Shaping a nanobody against a bacterial DUF6985 protein

The target was a bacterial protein containing a DUF6985 domain. Its binding site spanned loops, strands and short helices, mixing acidic side chains with exposed hydrophobic ones. The binder was a nanobody of 115 residues, numbered sequentially here rather than by an antibody scheme.

Target sequence: MLHDIFGEITFDIGWKRETDISLFGKNYTVKLKIQAYFEEDGITQEQEKSYLAYREDEAGKLHAAEALLRSYSDAPTTRFCPKTLLFGRDGSCALLFDDVEEPEEGIAVCLLPEEKVVSQDEYL

Starting nanobody: QVQLQESGGGLVQAGGSLRLSCAVSGIGIRRYDVYWYRQAPGKQRELVAIILKSGELLYADSAKGRFTISRDNTKNTVYLQMDNLKPEDTAVYYCNAKRGLLEYWGQGTQVTVSS

Folding the sequences together gives this model.
Amino acid sequence: MLHDIFGEITFDIGWKRETDISLFGKNYTVKLKIQAYFEEDGITQEQEKSYLAYREDEAGKLHAAEALLRSYSDAPTTRFCPKTLLFGRDGSCALLFDDVEEPEEGIAVCLLPEEKVVSQDEYL
Amino acid sequence: QVQLQESGGGLVQAGGSLRLSCAVSGIGIRRYDVYWYRQAPGKQRELVAIILKSGELLYADSAKGRFTISRDNTKNTVYLQMDNLKPEDTAVYYCNAKRGLLEYWGQGTQVTVSS
């Protein structure tokens, strides 16, 4: 479907499209995901607001993510691979990474409402 | 090696009941959100029910009031009790387990509801 705020998105356990981000001077294509279990659940106003807030200061949010990753690992670019930019139904926003040192865990770098790193198991 | 194995499908008359099982090996299902999907011939796969790792249960509108998802952590198995079955419930039913970016699928079990 074509959404006024999110653009061309498709539903497969959440609304999804690709988006590009820059981390540590490198470009990545990641999944933009708007969380929902069922299509009939729709997209919340909180999700729309958090996406717009993210877009308003995307560079600042991504620079904050870089700083958090550096405090977490000495070699973040080789350890972490960004996969999903996730917008939760409550307006939370996080960037999900694969972790080559903990492949069954992975991490979430939270961007909204506060900035922190947690395991994906804890975040999701 | 992670394996999800569905069972309990079959042929049933409309109004009848079936209980599907998703037996899991290689992971502890307690840490996973477990989903039941179904796919009828010529249709897209649809989500039917979820049991989150928290224990919260979620259902599609088509399943509410008729289907019950449950989990037995000691048997590492998730169940789908299907009551008051209708011909439109005819599909292959799949279980799926997710944790973060990890995802595992079963092979599916056929459910056929005759009128």

All structures and binding outcomes here were computational predictions, not measurements. At the start, the nanobody's framework and CDR2 lay against the target's Ile13, Tyr37 and Phe38, while all three CDRs reached toward the region around its Glu104, Glu105, Gln120 and Asp121. A script chose each substitution and applied it to the template, meaning the best design up to that point.

The first mutant, Y35A, trimmed a CDR1 tyrosine that had packed on the target's Ile13. The calculation favored it, and it became the template. Ala35 made no steady contact, but the binder's Arg45 gained a salt bridge to target Asp12 and its Leu47 reached target Tyr37. Meanwhile, binder Ile50 lost target Phe38, and binder Lys98 came near the like charge of target Lys33. Removing the ring may have let the framework settle more comfortably.

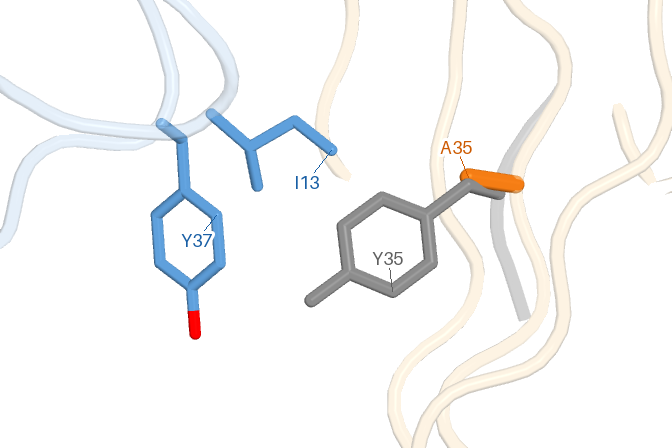
Y35A near target Ile13 and Tyr37, with the old side chain gray, the new one orange and target residues blue. The close-ups each come from a single predicted structure, whose polar contacts are dashed; the description keeps to bonds found in a majority of the models.

L101G removed a CDR3 leucine that packed against the target's Lys83, Leu96, Phe97 and Gln120 and hydrogen-bonded to Gln120 through its backbone. Computed binding went down sharply. Glycine kept the hydrogen bond but none of the packing, suggesting that much of this position's value lay in burying a hydrophobic side chain.

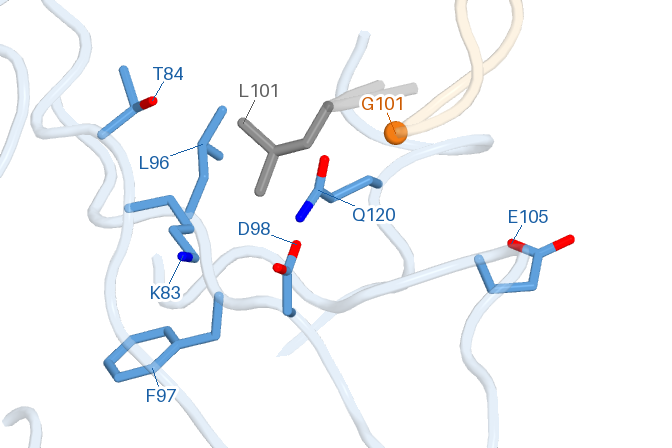
L101G with target Lys83, Leu96, Phe97 and Gln120.

L101F put an aromatic ring into that same pocket. This was predicted to be very damaging. Phe101 touched the target's Phe97, Asp98 and Gln120, but lost Lys83, Leu96 and the backbone hydrogen bond. The rigid ring probably could not sit where leucine had.

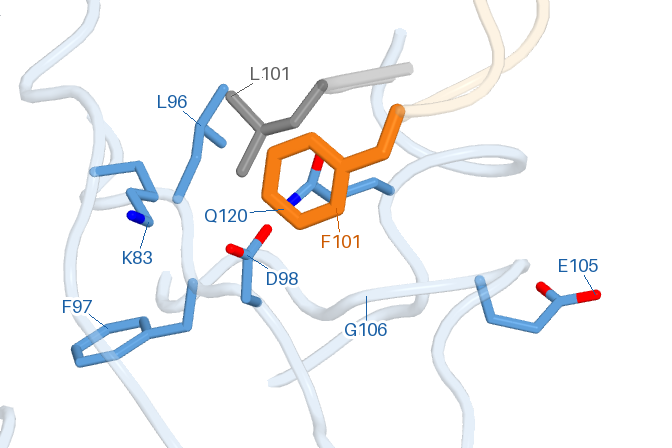
L101F with target Lys83, Leu96, Phe97, Asp98 and Gln120.

In CDR1, R31E reversed the charge of an arginine that formed a salt bridge with target Glu105. The mutant was expected to reduce affinity. Glu31 found no steady partner, and the binder's Arg99 also lost its bridge to Glu105. An added negative charge was presumably a poor match for this acidic surface.

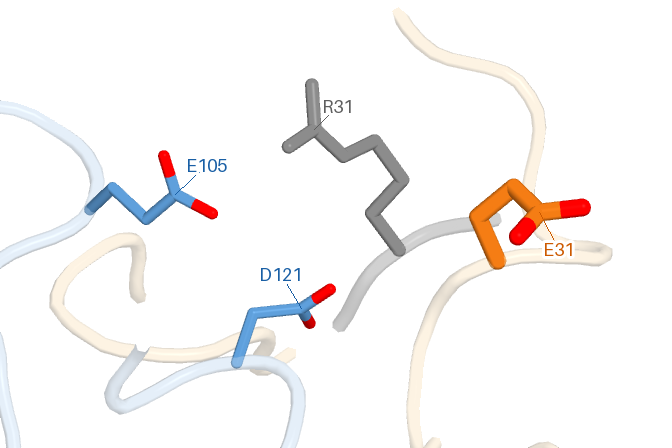
R31E with target Glu105 and Asp121.

R99P replaced the CDR3 arginine that paired with the target's Glu105 and Asp121. The calculation strongly disfavored it. Proline only grazed target Ile13 and Leu124, and the nanobody shifted, losing the salt bridge from its Lys53 to Asp121 and the backbone hydrogen bond from its Leu101 to Gln120. Both the missing charge and proline's constrained backbone could have contributed.

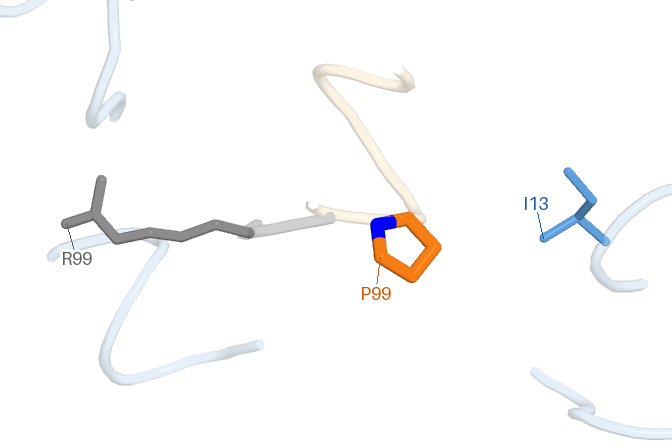
R99P near target Ile13, with the old binder laid onto the new pose.

Further along CDR3, L102Y altered a leucine resting on target Glu104. The change was computed to be unfavorable. Yet Tyr102 packed on the target's Glu104 and Glu105 and hydrogen-bonded to Asp98 and the Glu104 backbone, while the binder's Tyr104 gained a hydrogen bond too. These contacts did not explain the result, although new polar bonds do not always repay the cost of displacing water.

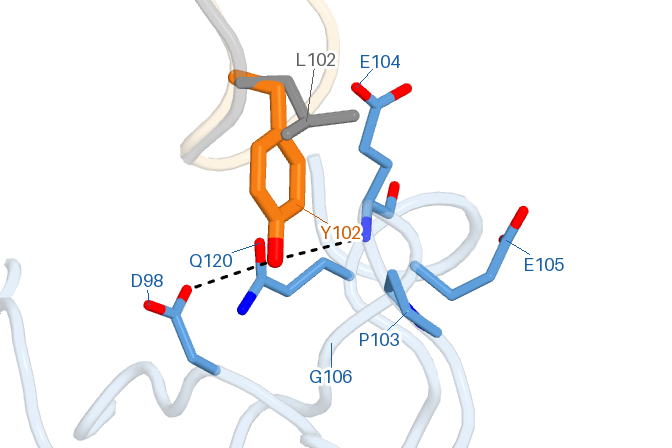
L102Y with target Asp98, Glu104 and Glu105.

K53Y exchanged a CDR2 lysine that held target Asp121 through a salt bridge and a hydrogen bond to its backbone. A large drop in affinity was predicted. Tyr53 merely brushed Asp121 and Leu124 on the target. A neutral ring apparently could not stand in for lysine's flexible, charged tip.

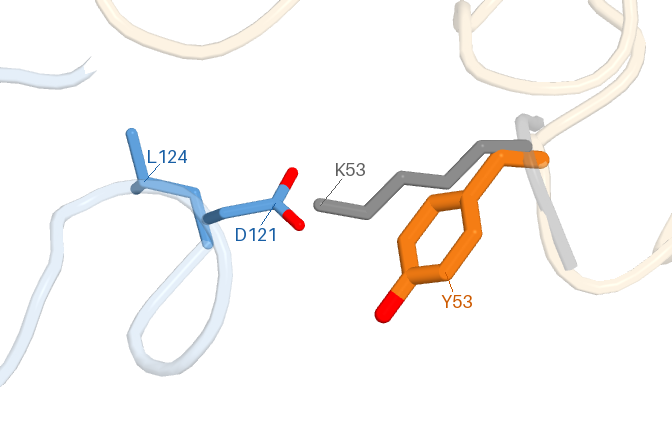
K53Y with target Asp121 and Leu124.

With L101M, the binder's leucine against target Lys83, Leu96, Phe97 and Gln120 became an unbranched methionine. Computed binding fell. Met101 still touched Gln120, but otherwise lay against target Glu104, Glu105 and Gly106, and the backbone hydrogen bond was gone. Hydrophobicity alone seemed insufficient without leucine's shape.

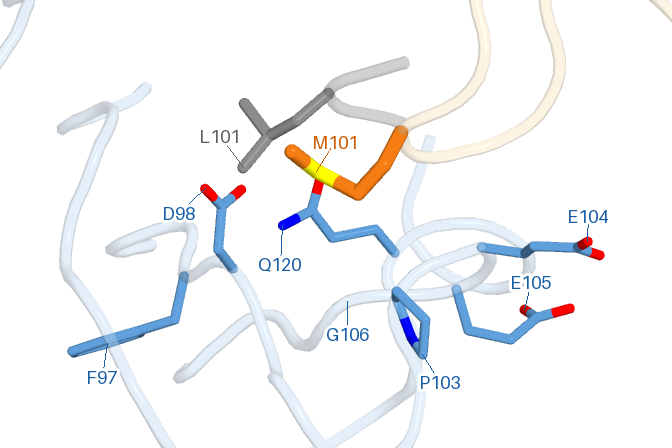
L101M with target Phe97, Glu104, Glu105, Gly106 and Gln120.

L58F enlarged a CDR2 leucine that packed on the target's Tyr37 and Phe38. It was disfavored by the calculation. Phe58 kept both partners, while the binder's Leu52 lost touch with target Tyr37. The extra bulk may have fitted awkwardly against the aromatic pair.

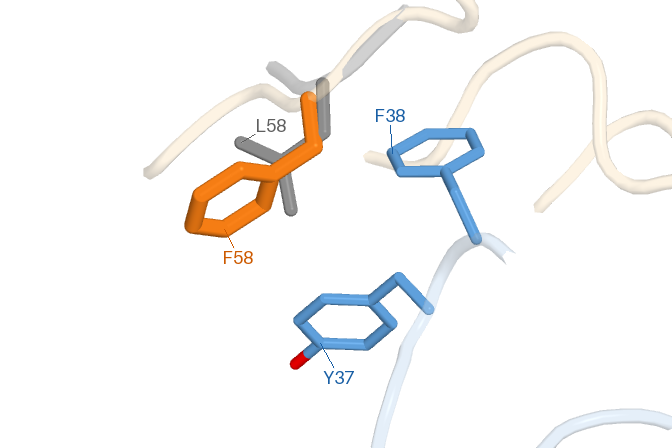
L58F with target Tyr37 and Phe38.

R99N placed a short, neutral amide where the binder's arginine had bridged target Glu105 and Asp121. This was predicted to be highly damaging. No reliable pose emerged, so new contacts could not be assigned, but asparagine plausibly lacked both the reach and the charge required.

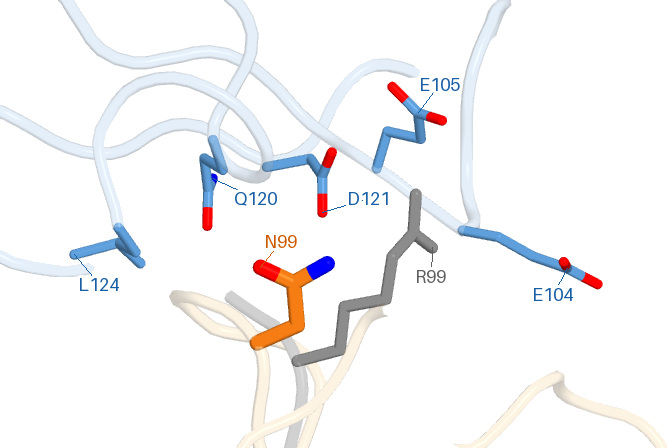
R99N with target Glu104, Glu105 and Asp121.

L58I moved the branch point of the binder's leucine lying on target Tyr37 and Phe38. The substitution was expected to enhance affinity, and the template now carried Y35A/L58I. Ile58 touched the same rings. Binder Leu52 lost target Tyr37 just as it had with phenylalanine, so that loss could not account for the opposite outcomes. Isoleucine may have fitted more snugly, or its branching may have suited the local strand.

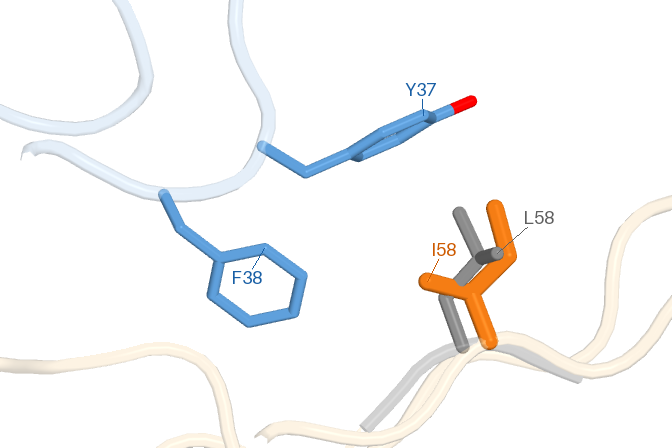
L58I with target Tyr37 and Phe38.

On this template, R99T swapped the arginine paired with target Glu105 and Asp121 for threonine. It was computed to be strongly unfavorable. Thr99 scarcely reached Asp121, and the binder also lost a hydrogen bond from Gln44 to the backbone of target Phe11 and the packing of Leu101 on target Asp98. A small hydroxyl was evidently no replacement for a long, positive side chain.

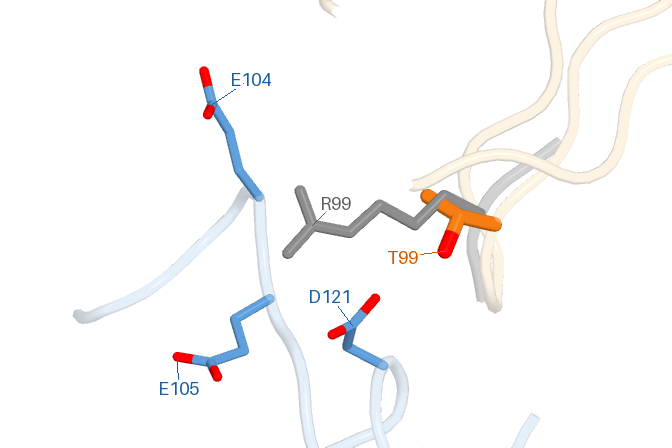
R99T with target Glu104, Glu105 and Asp121.

L102G stripped away the binder side chain lying on target Glu104. Computed binding went down. Gly102 had no lasting contact, and binder Arg31 lost target Glu105 while Leu101 lost target Asp98. Lost packing and a looser loop were both plausible causes.

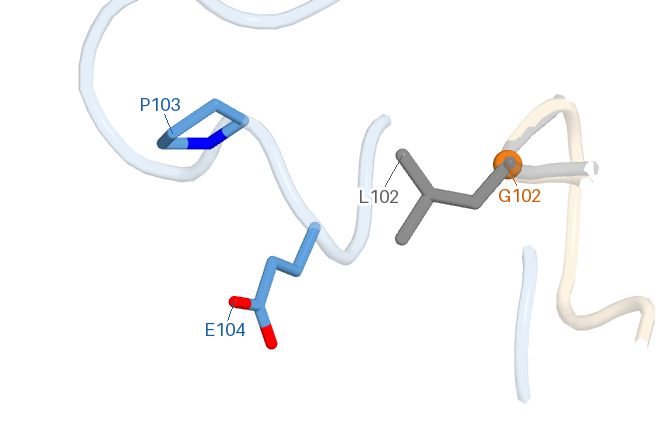
L102G with target Pro103 and Glu104.

L101F was then tried on the current template, where the leucine touched target Lys83, Leu96, Phe97, Asp98 and Gln120. The calculation disfavored it heavily. As before, the ring kept only Phe97, Asp98 and Gln120 and gave up the backbone hydrogen bond, reinforcing the idea of a shape mismatch.

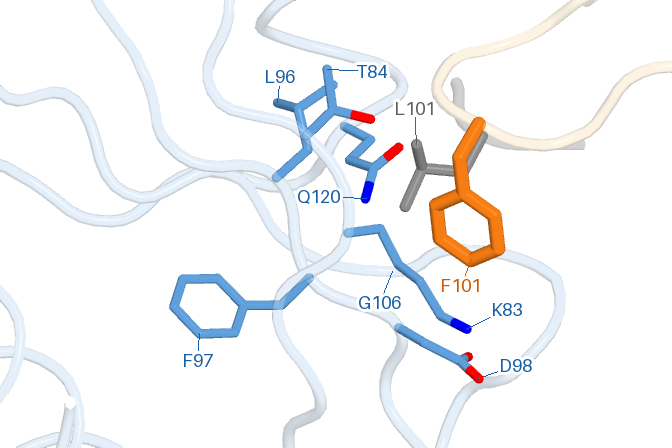
L101F on the Y35A/L58I template, with target Lys83, Leu96, Phe97, Asp98 and Gln120.

G100Y added a large side chain to a CDR3 glycine that only skimmed the target's Gln120 and Leu124. Affinity was expected to fall steeply. The complex could not be modelled with confidence. There may have been no room for a ring, or the loop may have needed a backbone conformation that glycine adopts easily.

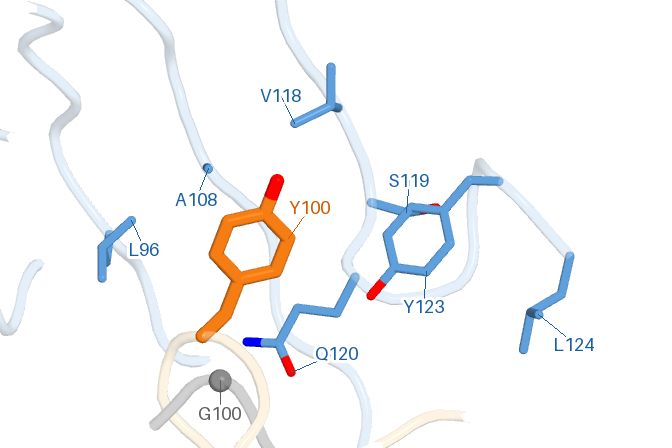
G100Y with target Leu96, Gln120, Tyr123 and Leu124.

R99F offered bulk without charge in place of the binder's salt bridges to target Glu105 and Asp121. The predicted damage was severe. Phe99 packed on Glu104, Glu105 and Asp121 but could not pair with their charges. Together with the proline, asparagine and threonine mutants, this pointed to positive charge as the missing ingredient.

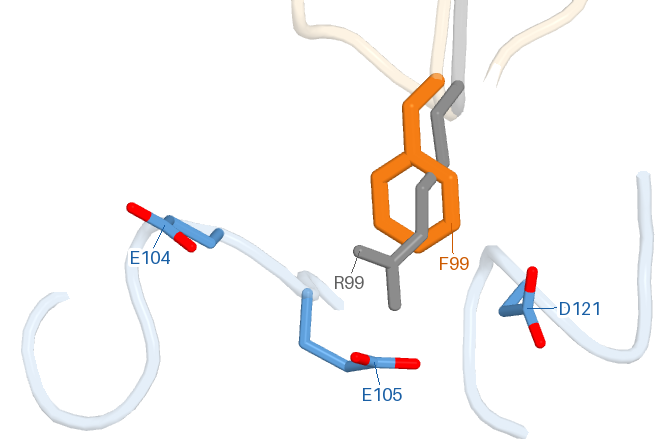
R99F with target Glu104, Glu105 and Asp121.

E103D shortened a CDR3 glutamate that had only a glancing contact with target Ile13. It was predicted to be tolerated, with essentially no change, and the template stayed as it was. Asp103 had no steady partner, and binder Lys98 was no longer close to target Lys33. Neither difference appeared to matter much.

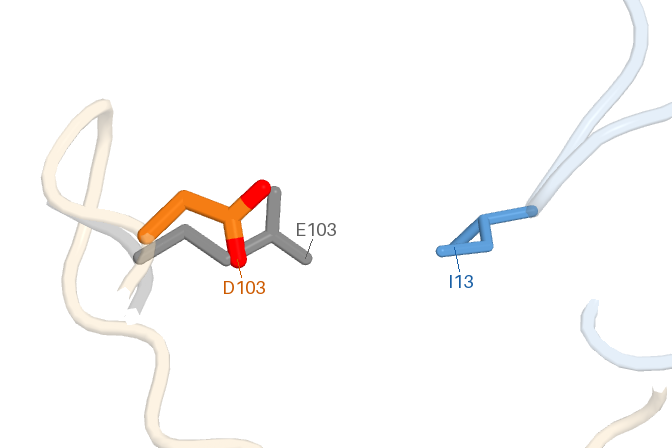
E103D near target Ile13.

L102A left just a methyl group where the binder's leucine had packed on target Glu104. The calculation disfavored this mutant. Ala102 made no steady contact. Since alanine is less flexible than glycine and both fell short, the lost packing was a likelier explanation than loop flexibility alone.

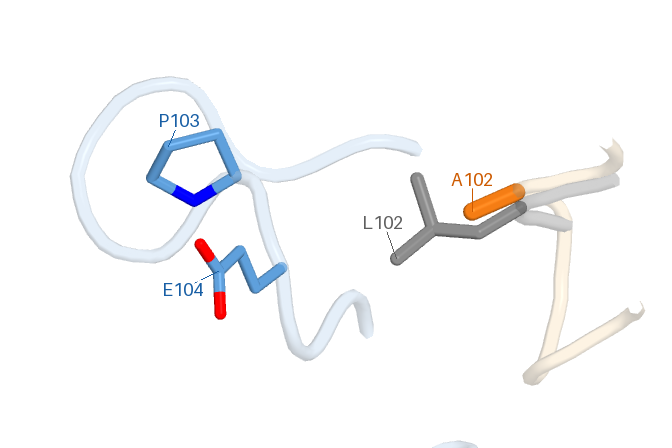
L102A with target Pro103 and Glu104.

I29L changed a CDR1 isoleucine that had no steady contact with the target. It was predicted to be advantageous and was kept. Leu29 made no steady contact either, but the binder's Arg99 moved its salt bridge from target Glu105 to Glu104 and packed against that residue. Binder Arg31 lost its bridge to Glu105, and Lys53 lost its bridge to Asp121. The benefit was presumably indirect, perhaps through loop packing, and the contacts did not clearly explain it.

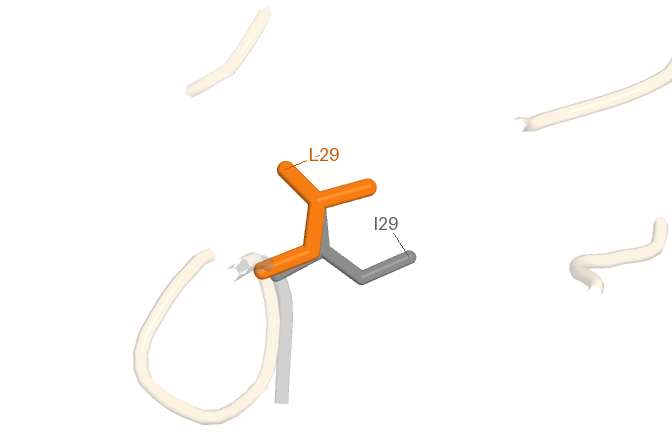
I29L, with no target residue close enough to be drawn.

The best design overall was I29L/Y35A/L58I. It had a confidently modelled interface and was strongly favored over the starting nanobody by the calculation.

Final nanobody: QVQLQESGGGLVQAGGSLRLSCAVSGIGLRRYDVAWYRQAPGKQRELVAIILKSGELIYADSAKGRFTISRDNTKNTVYLQMDNLKPEDTAVYYCNAKRGLLEYWGQGTQVTVSS

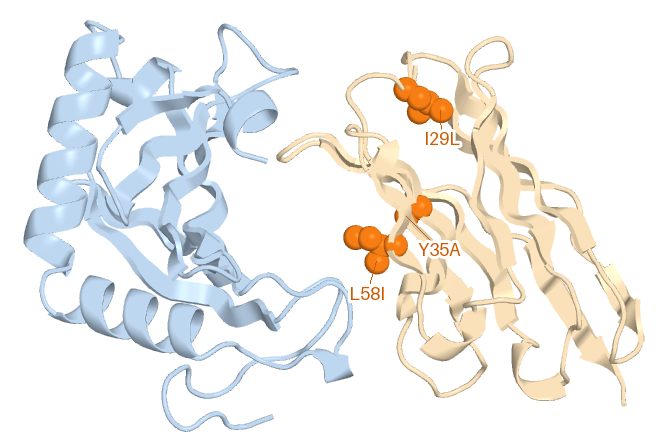
The final complex, with the target pale blue, the binder pale orange and the side chains that differ from the start as orange spheres.

The predictions favored a binder that met this target's acidic patch with long, positive side chains. In the final model, the binder's Arg99 bridged target Glu104 and Asp121, Arg31 paired with Asp121, and Lys53 hydrogen-bonded to the backbone of Asp121 and Leu124. Beside them, the preferred CDR3 had a glycine at 100, a leucine at 101 filling the pocket around target Leu96, Phe97 and Gln120, and another leucine at 102 resting on Glu104.

On the other side of the site, the target's Tyr37 and Phe38 were best served by aliphatic side chains, with isoleucine preferred at binder position 58 and Leu47 alongside. Alanine was favored over tyrosine at 35, and leucine over isoleucine at 29. The predictions argued against neutral replacements at 99 or 53, an acid at 31, smaller residues at 101 or 102, methionine at 101, and aromatic rings at 58 or anywhere from 99 to 102.